Side-chain replacements in a minibinder against a DUF1801 protein

The target is a DUF1801 domain-containing protein from Alphaproteobacteria. Its site combines strands bearing both nonpolar and charged side chains with loops rich in alanine and arginine.

Target sequence: MAANQPGDTVEQFRAGLDAATLAMIDALRAIVTTAYPGLEERIKWNAPSFAVAGDDRITLGIERKGGVRIVLHRGAAAKDVAGFAFEDVDGIAKWPAPDRGVATFRTLDAIESVWEGLTALCRRWIEVTQDAQD

Starting minibinder, 66 residues: QFEIDVDLENLTDEEFEQVYFKLFNYLLDKVEDEGDPIAEYFYKRLAKVKNKEEFVKVVEEFLKFQ

A model of the two together, with the target as the first chain:
Amino acid sequence: MAANQPGDTVEQFRAGLDAATLAMIDALRAIVTTAYPGLEERIKWNAPSFAVAGDDRITLGIERKGGVRIVLHRGAAAKDVAGFAFEDVDGIAKWPAPDRGVATFRTLDAIESVWEGLTALCRRWIEVTQDAQD
Amino acid sequence: QFEIDVDLENLTDEEFEQVYFKLFNYLLDKVEDEGDPIAEYFYKRLAKVKNKEEFVKVVEEFLKFQ
């Protein structure tokens, strides 16, 4: 059972990363935790995922050909988007659905260039999606 | 090639979530790495499934393109 588990903790996950990828992942983790300090961080789908009240809302990932990503979402089953309005004012992410955003970064400098905007985006994302759960 | 290791006809909620994001990440990699228009079509479809039944339909259609 335990012998075949991937990195089950954030520390185990981080220990498996090369230095460049680790710097980018830790930058994204810092952005998310600064945006909303009460999030529960755990490893899901092989990367850090951030939940509020047990519901994952922001999930990180490793890009296969280098880089990292951050996904803003409301879980696997789509929720009713009638009346759901969310504005990515800085155009940081791509939106394959109104409630699914993806941003990809190939360098730490790229993350730093959007630091404040991405922090605000993550904060507003958590705030809006908590209200939509009502 | 994307492979499934669960019974699509009897998905638990946990299996649904795991396979969903496994497929989501696979499709996203294909879009990001290759600009694959078939992967992009299914990636957008996947983002909009409302339940397990719709998810299974998307998966079954996607597997036909592999």

No binding measurements enter this account; every structure and effect is predicted. Replaced residues always belong to the binder, and the partners they contact belong to the target. The starting design serves as the first lead.

Round one combines Asn25Trp, Leu28Val and Asp29Glu in the first helix with Lys44Tyr in the second. The first three original residues all contact Arg69, while Lys44 grazes Pro96. The variant is predicted to underperform the current lead. Trp25 rests against Thr59, Arg69 and Val71, and Tyr44 against Pro96, but Val28 keeps only Val102 and Glu29 turns to Arg64. Losing the hydrogen bond and salt bridge to Arg69 may outweigh the added packing.

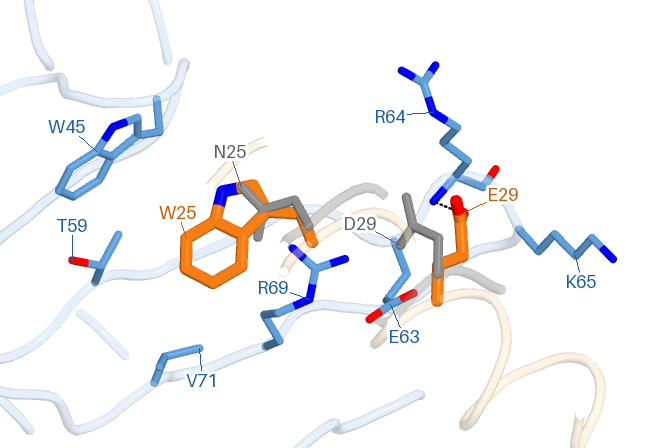
Asp29Glu and Asn25Trp near target Arg64 and Arg69, with old side chains gray, new ones orange and target residues blue. Dashes in these pictures mark polar contacts in a single prediction; only those that persist from model to model count as bonds in the text.

Round two tries Phe16Ala, Glu32Asp, Asp33Ser and Lys48Tyr. Phe16 covers Ala76 and Ala77, Glu32 and Asp33 pair with Arg106 and Arg64, and Lys48 brushes Pro96. These replacements should make binding much weaker. No reliable pose emerges; shortening three contacting side chains is a plausible cause.

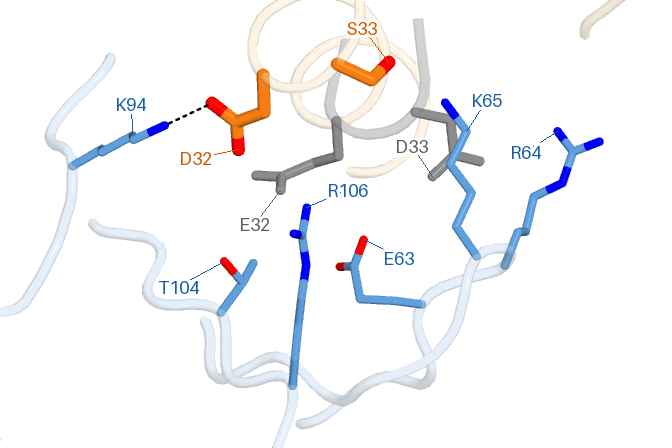
Glu32Asp and Asp33Ser near target Arg64, Thr104 and Arg106.

Round three makes Phe21Leu, where the first helix meets Trp45, His73, Gly75 and Ala76. The variant is predicted to bind far less tightly than the current lead. It cannot be placed with confidence, suggesting that a smaller aliphatic group cannot stand in for the flat ring.

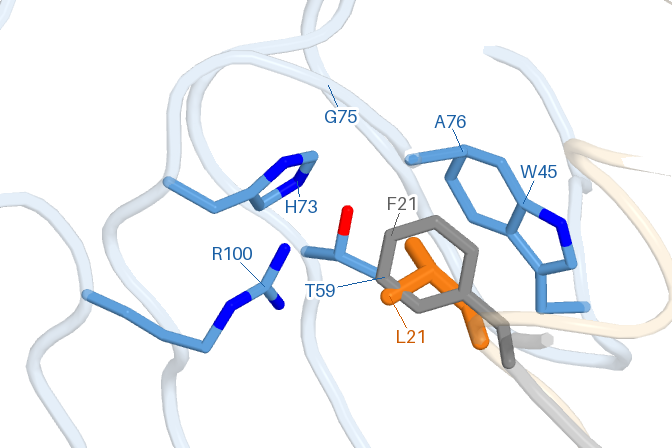
Phe21Leu near target Trp45, His73 and Ala76.

Round four, Phe24Tyr, adds a hydroxyl to a ring lying against Val71 and Arg100. The modelled binder falls far behind the current lead. Tyr24 hydrogen-bonds to Arg100 but leaves Val71, and salt bridges farther along the helix rearrange. The nonpolar valine patch probably accommodates a hydroxyl poorly.

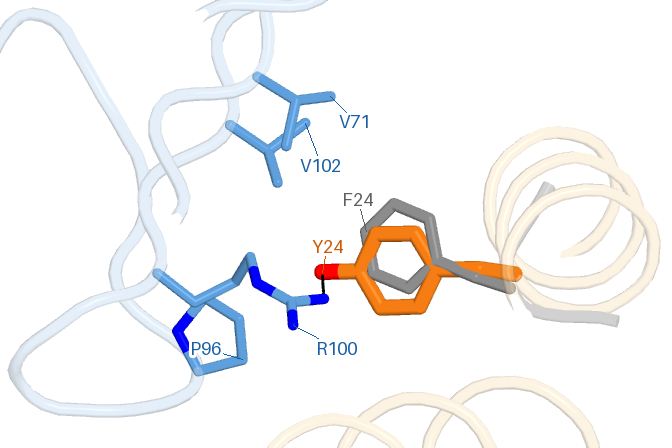
Phe24Tyr near target Val71, Arg100 and Val102.

Round five introduces Phe21Trp at the ring beside Trp45 and His73. This should tighten binding, and it is carried forward. Trp21 gives up Gly75 but reaches Val71 and Arg100, so the broader indole seems to fill the space more completely.

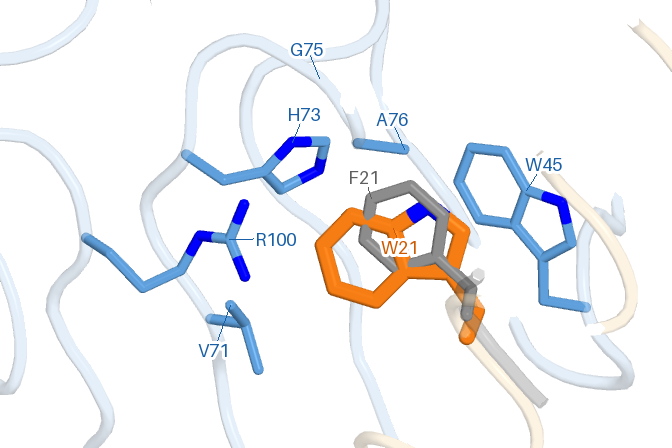
Phe21Trp near target Trp45, Val71 and His73.

Round six makes Val49Glu in a binder loop, where the valine's backbone hydrogen-bonds to that of Ala78. The variant is expected to bind less tightly than the current lead. Glu49 holds no lasting contact, perhaps because the charged side chain shifts the loop.

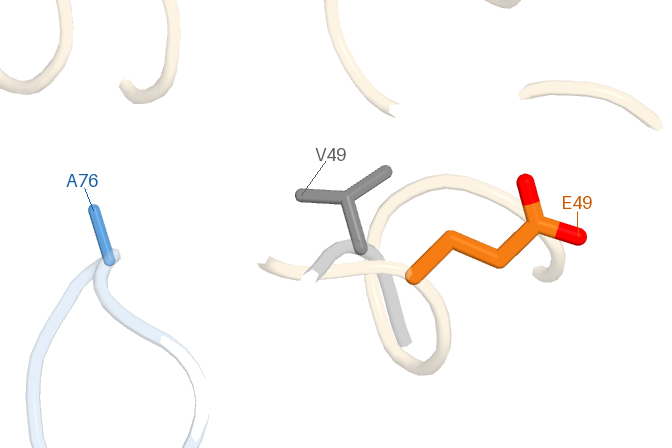
Val49Glu near target Ala76.

Round seven combines Phe16Tyr, Tyr20Trp, Lys30Glu and Lys50Arg. Both original rings touch Ala76, Lys30 has no stable partner, and Lys50 skims Ala77 and Ala78. This binder is predicted to outperform the current lead and replaces it. Tyr16 hydrogen-bonds to the Ala76 backbone, Trp20 lies against Ala76 and Arg100, and Glu30 and Arg50 form salt bridges with Arg64 and Asp99. Better charge pairing may contribute, although no replacement is isolated.

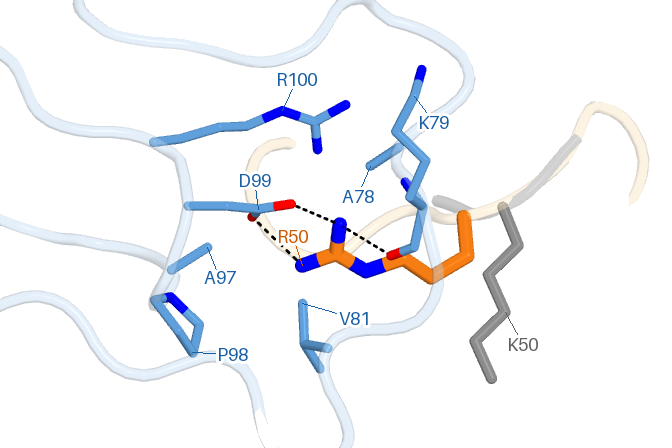
Lys50Arg near target Ala78, Asp99 and Arg100.

Round eight tries Glu32Asn, Glu34Tyr, Lys48Gln and Arg50Trp. Glu32 grazes Glu63, Glu34 pairs with Lys65, Lys48 bonds to the Pro96 backbone, and Arg50 pairs with Asp99 close to Arg100. Binding should become tighter, and all four are kept. Asn32 hydrogen-bonds to Glu63, Tyr34 leans on Lys65, and Gln48 preserves the backbone bond. Trp50 spreads across Ala78, Val81, Ala97 and Arg100 while hydrogen-bonding to Asp99. Wider packing and less like-charge crowding could both help.

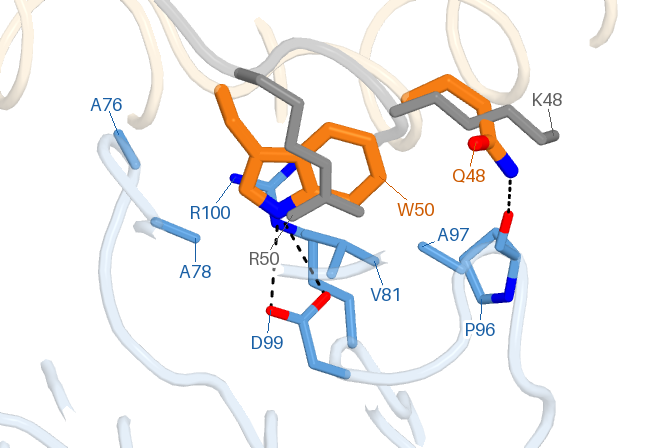
Arg50Trp and Lys48Gln near target Val81, Pro96 and Asp99.

Round nine makes Phe24Leu, Asp29Thr, Glu30Gly and Leu46Arg. Phe24 covers Val71 and Val102, the two acids pair with Arg69 and Arg64, and Leu46 just reaches Arg100. Predicted binding is far weaker than for the current lead. No dependable pose results. The missing ring, the lost acids and a helix-loosening glycine are all possible causes.

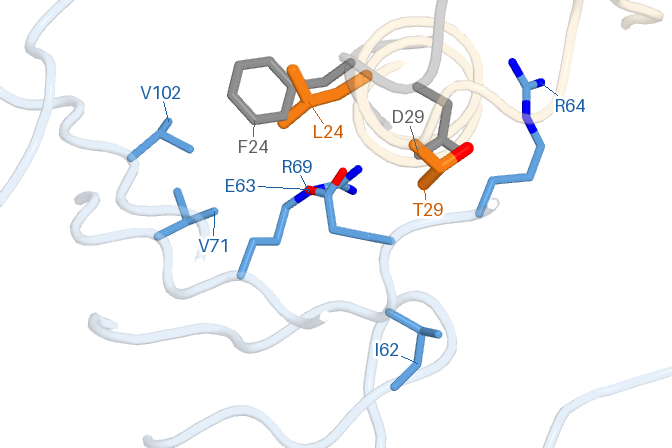
Asp29Thr and Phe24Leu, overlaid on the earlier design's pose, near target Arg69, Val71 and Val102.

Round ten tests Trp21Ile, replacing the indole that touches Trp45, Thr59, Val71 and His73. The binder is computed to underperform the current lead by a wide margin. Its placement is uncertain, as with leucine here, which strengthens the inference that this position needs an aromatic ring.

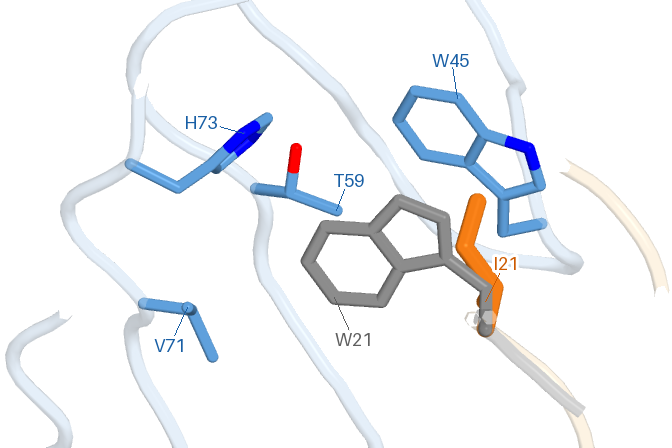
Trp21Ile, overlaid on the earlier design's pose, near target Trp45, Thr59, Val71 and His73.

Round eleven combines Asn32Lys, Tyr34Glu, Lys44Leu and Trp50Lys. Asn32 contacts Glu63, Tyr34 touches Lys65, Lys44 has no regular partner, and Trp50 spans the Ala78 and Asp99 loops. The set should weaken binding. Lys32, Glu34 and Leu44 engage Thr104, Lys65 and Pro96, but Lys50 only skims Ala78 and Val81. The new contacts apparently fail to offset the lost indole packing.

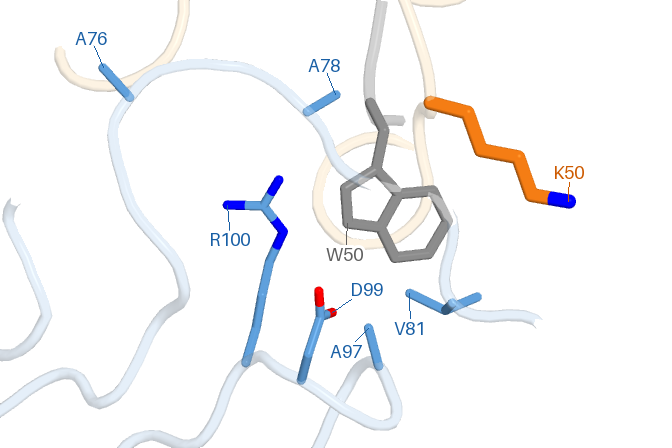
Trp50Lys near target Ala78, Val81 and Asp99.

Round twelve introduces Glu17Trp, Asn25Glu, Leu28Tyr and Tyr34Gln along the first helix. Glu17 bonds to the Ala76 backbone, Asn25 and Leu28 meet Arg69, and Tyr34 meets Lys65. The variant is expected to bind much less tightly than the current lead. Without a trustworthy pose, crowding by the new rings remains a conjecture.

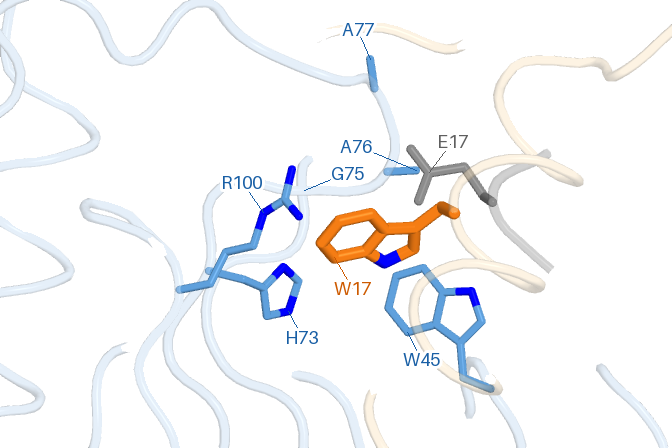
Glu17Trp near target Trp45, Gly75 and Ala76.

Round thirteen makes Glu17Arg, Tyr34Gln, Tyr43Phe and Gln48Phe. Glu17 and Tyr34 touch Ala76 and Lys65, while Tyr43 and Gln48 contact Pro96 from the second helix. The binder is predicted to fare far worse than the current lead. Its position is unresolved, so contacts cannot explain the loss.

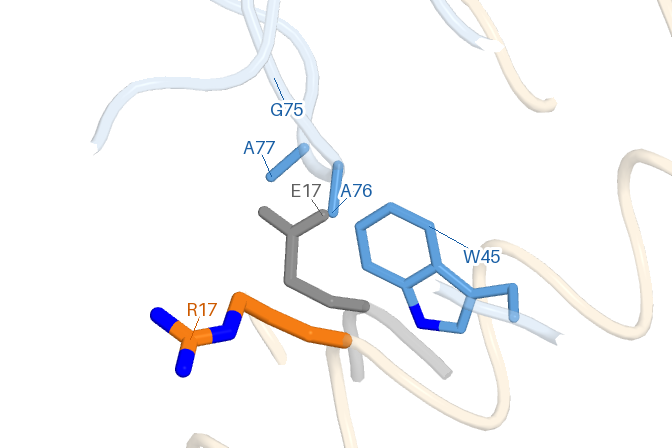
Glu17Arg near target Trp45, Ala76 and Ala77.

Round fourteen, Tyr34Ser, removes the ring resting on Lys65. This should leave binding about the same, and the current lead stays. Ser34 has no persistent partner, implying that the tyrosine's contact contributes little.

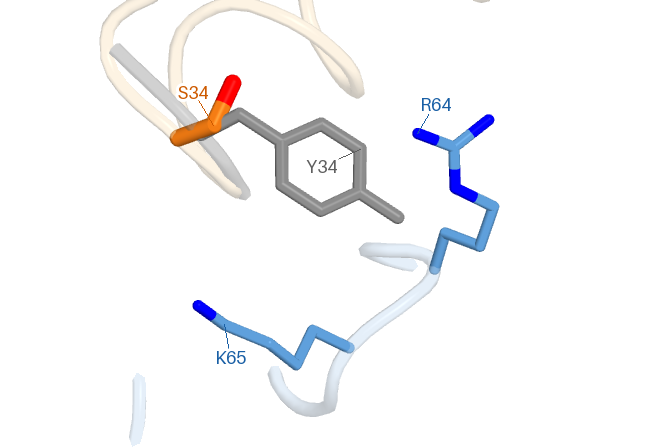
Tyr34Ser near target Arg64 and Lys65.

Round fifteen combines Trp20Tyr, Trp21Phe, Leu46Ile and Trp50Lys. The three tryptophans cover patches around Ala76, Val71 and Val81, respectively, and Leu46 grazes Arg100. The variant is predicted to bind less tightly than the current lead. Tyr20 regains a hydrogen bond to Arg100, but Phe21 misses Thr59 and Val71, Ile46 loses touch, and Lys50 scarcely reaches Ala78. Reduced packing is the likely cost.

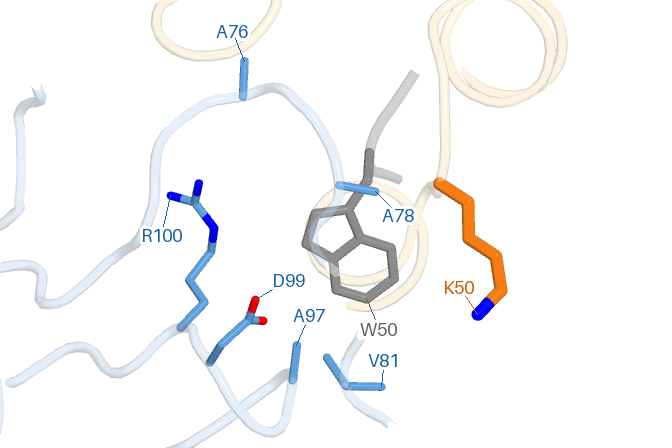
Trp50Lys near target Ala78, Ala97 and Arg100.

Round sixteen tries Glu17Arg, Glu30Tyr, Asn32Ser and Ala47Glu. The first three original residues make polar contacts with Ala76, Arg64 and Glu63, and Ala47 meets Pro96 and Arg100. The modelled binder greatly underperforms the current lead and has no convincing pose. Every set replacing Glu17 has fared badly, though none isolates its effect.

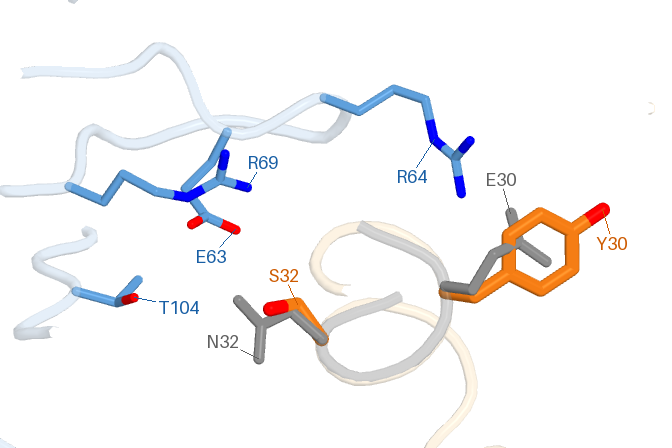
Asn32Ser and Glu30Tyr, overlaid on the earlier design's pose, near target Glu63 and Arg64.

Round seventeen makes Trp21Gln, Asp33Gln, Val49Asp and Trp50Leu. The tryptophans occupy their patches at Trp45 and Val81, Asp33 pairs with Arg64, and the Val49 backbone bonds to Arg100. Binding should become much weaker. No pose is reliable, but removing both indoles plausibly strips away important packing.

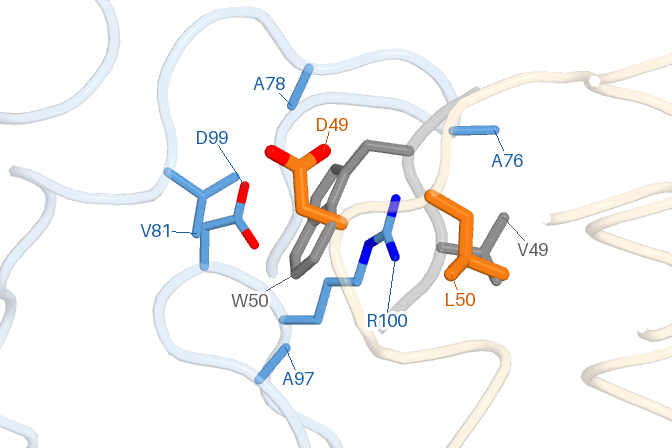
Trp50Leu and Val49Asp, overlaid on the earlier design's pose, near target Val81, Asp99 and Arg100.

The best design is that of round eight, which has a confidently modelled interface and is predicted to bind far better than the start. It carries Phe16Tyr, Tyr20Trp, Phe21Trp, Lys30Glu, Glu32Asn, Glu34Tyr, Lys48Gln and Lys50Trp.

Final sequence: QFEIDVDLENLTDEEYEQVWWKLFNYLLDEVNDYGDPIAEYFYKRLAQVWNKEEFVKVVEEFLKFQ

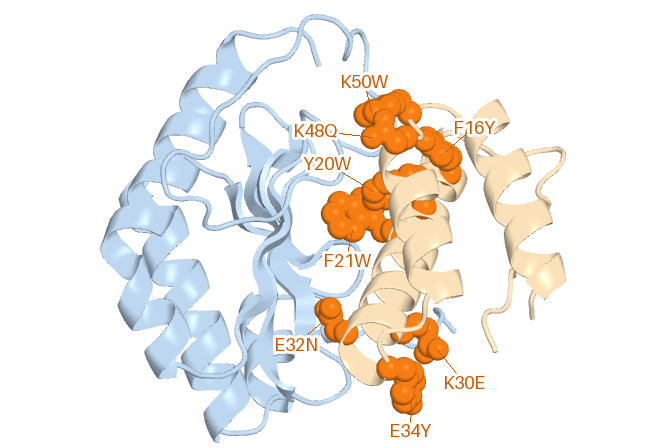
The whole final complex, with the target pale blue, the binder pale orange and side chains that differ from the start as orange spheres.

The predictions favor an aromatic face on the binder's first helix. The clearest preferences are tryptophan at position 21, against target Trp45, Thr59, Val71 and His73, and phenylalanine at 24, over target Val71 and Val102. Grouped replacements give less direct support to Tyr16 and Trp20 beside target Ala76, and to Trp50 between the target's loops. They also favor keeping binder Glu17 and Asn25 as hydrogen-bond partners, and acids at 29, 30 and 33 facing target Arg64 and Arg69. Binder position 34 tolerates a small polar residue. The predictions disfavor aliphatic side chains at 21, a ring hydroxyl at 24, an acid at 49 and, less certainly, lysine or leucine in place of Trp50.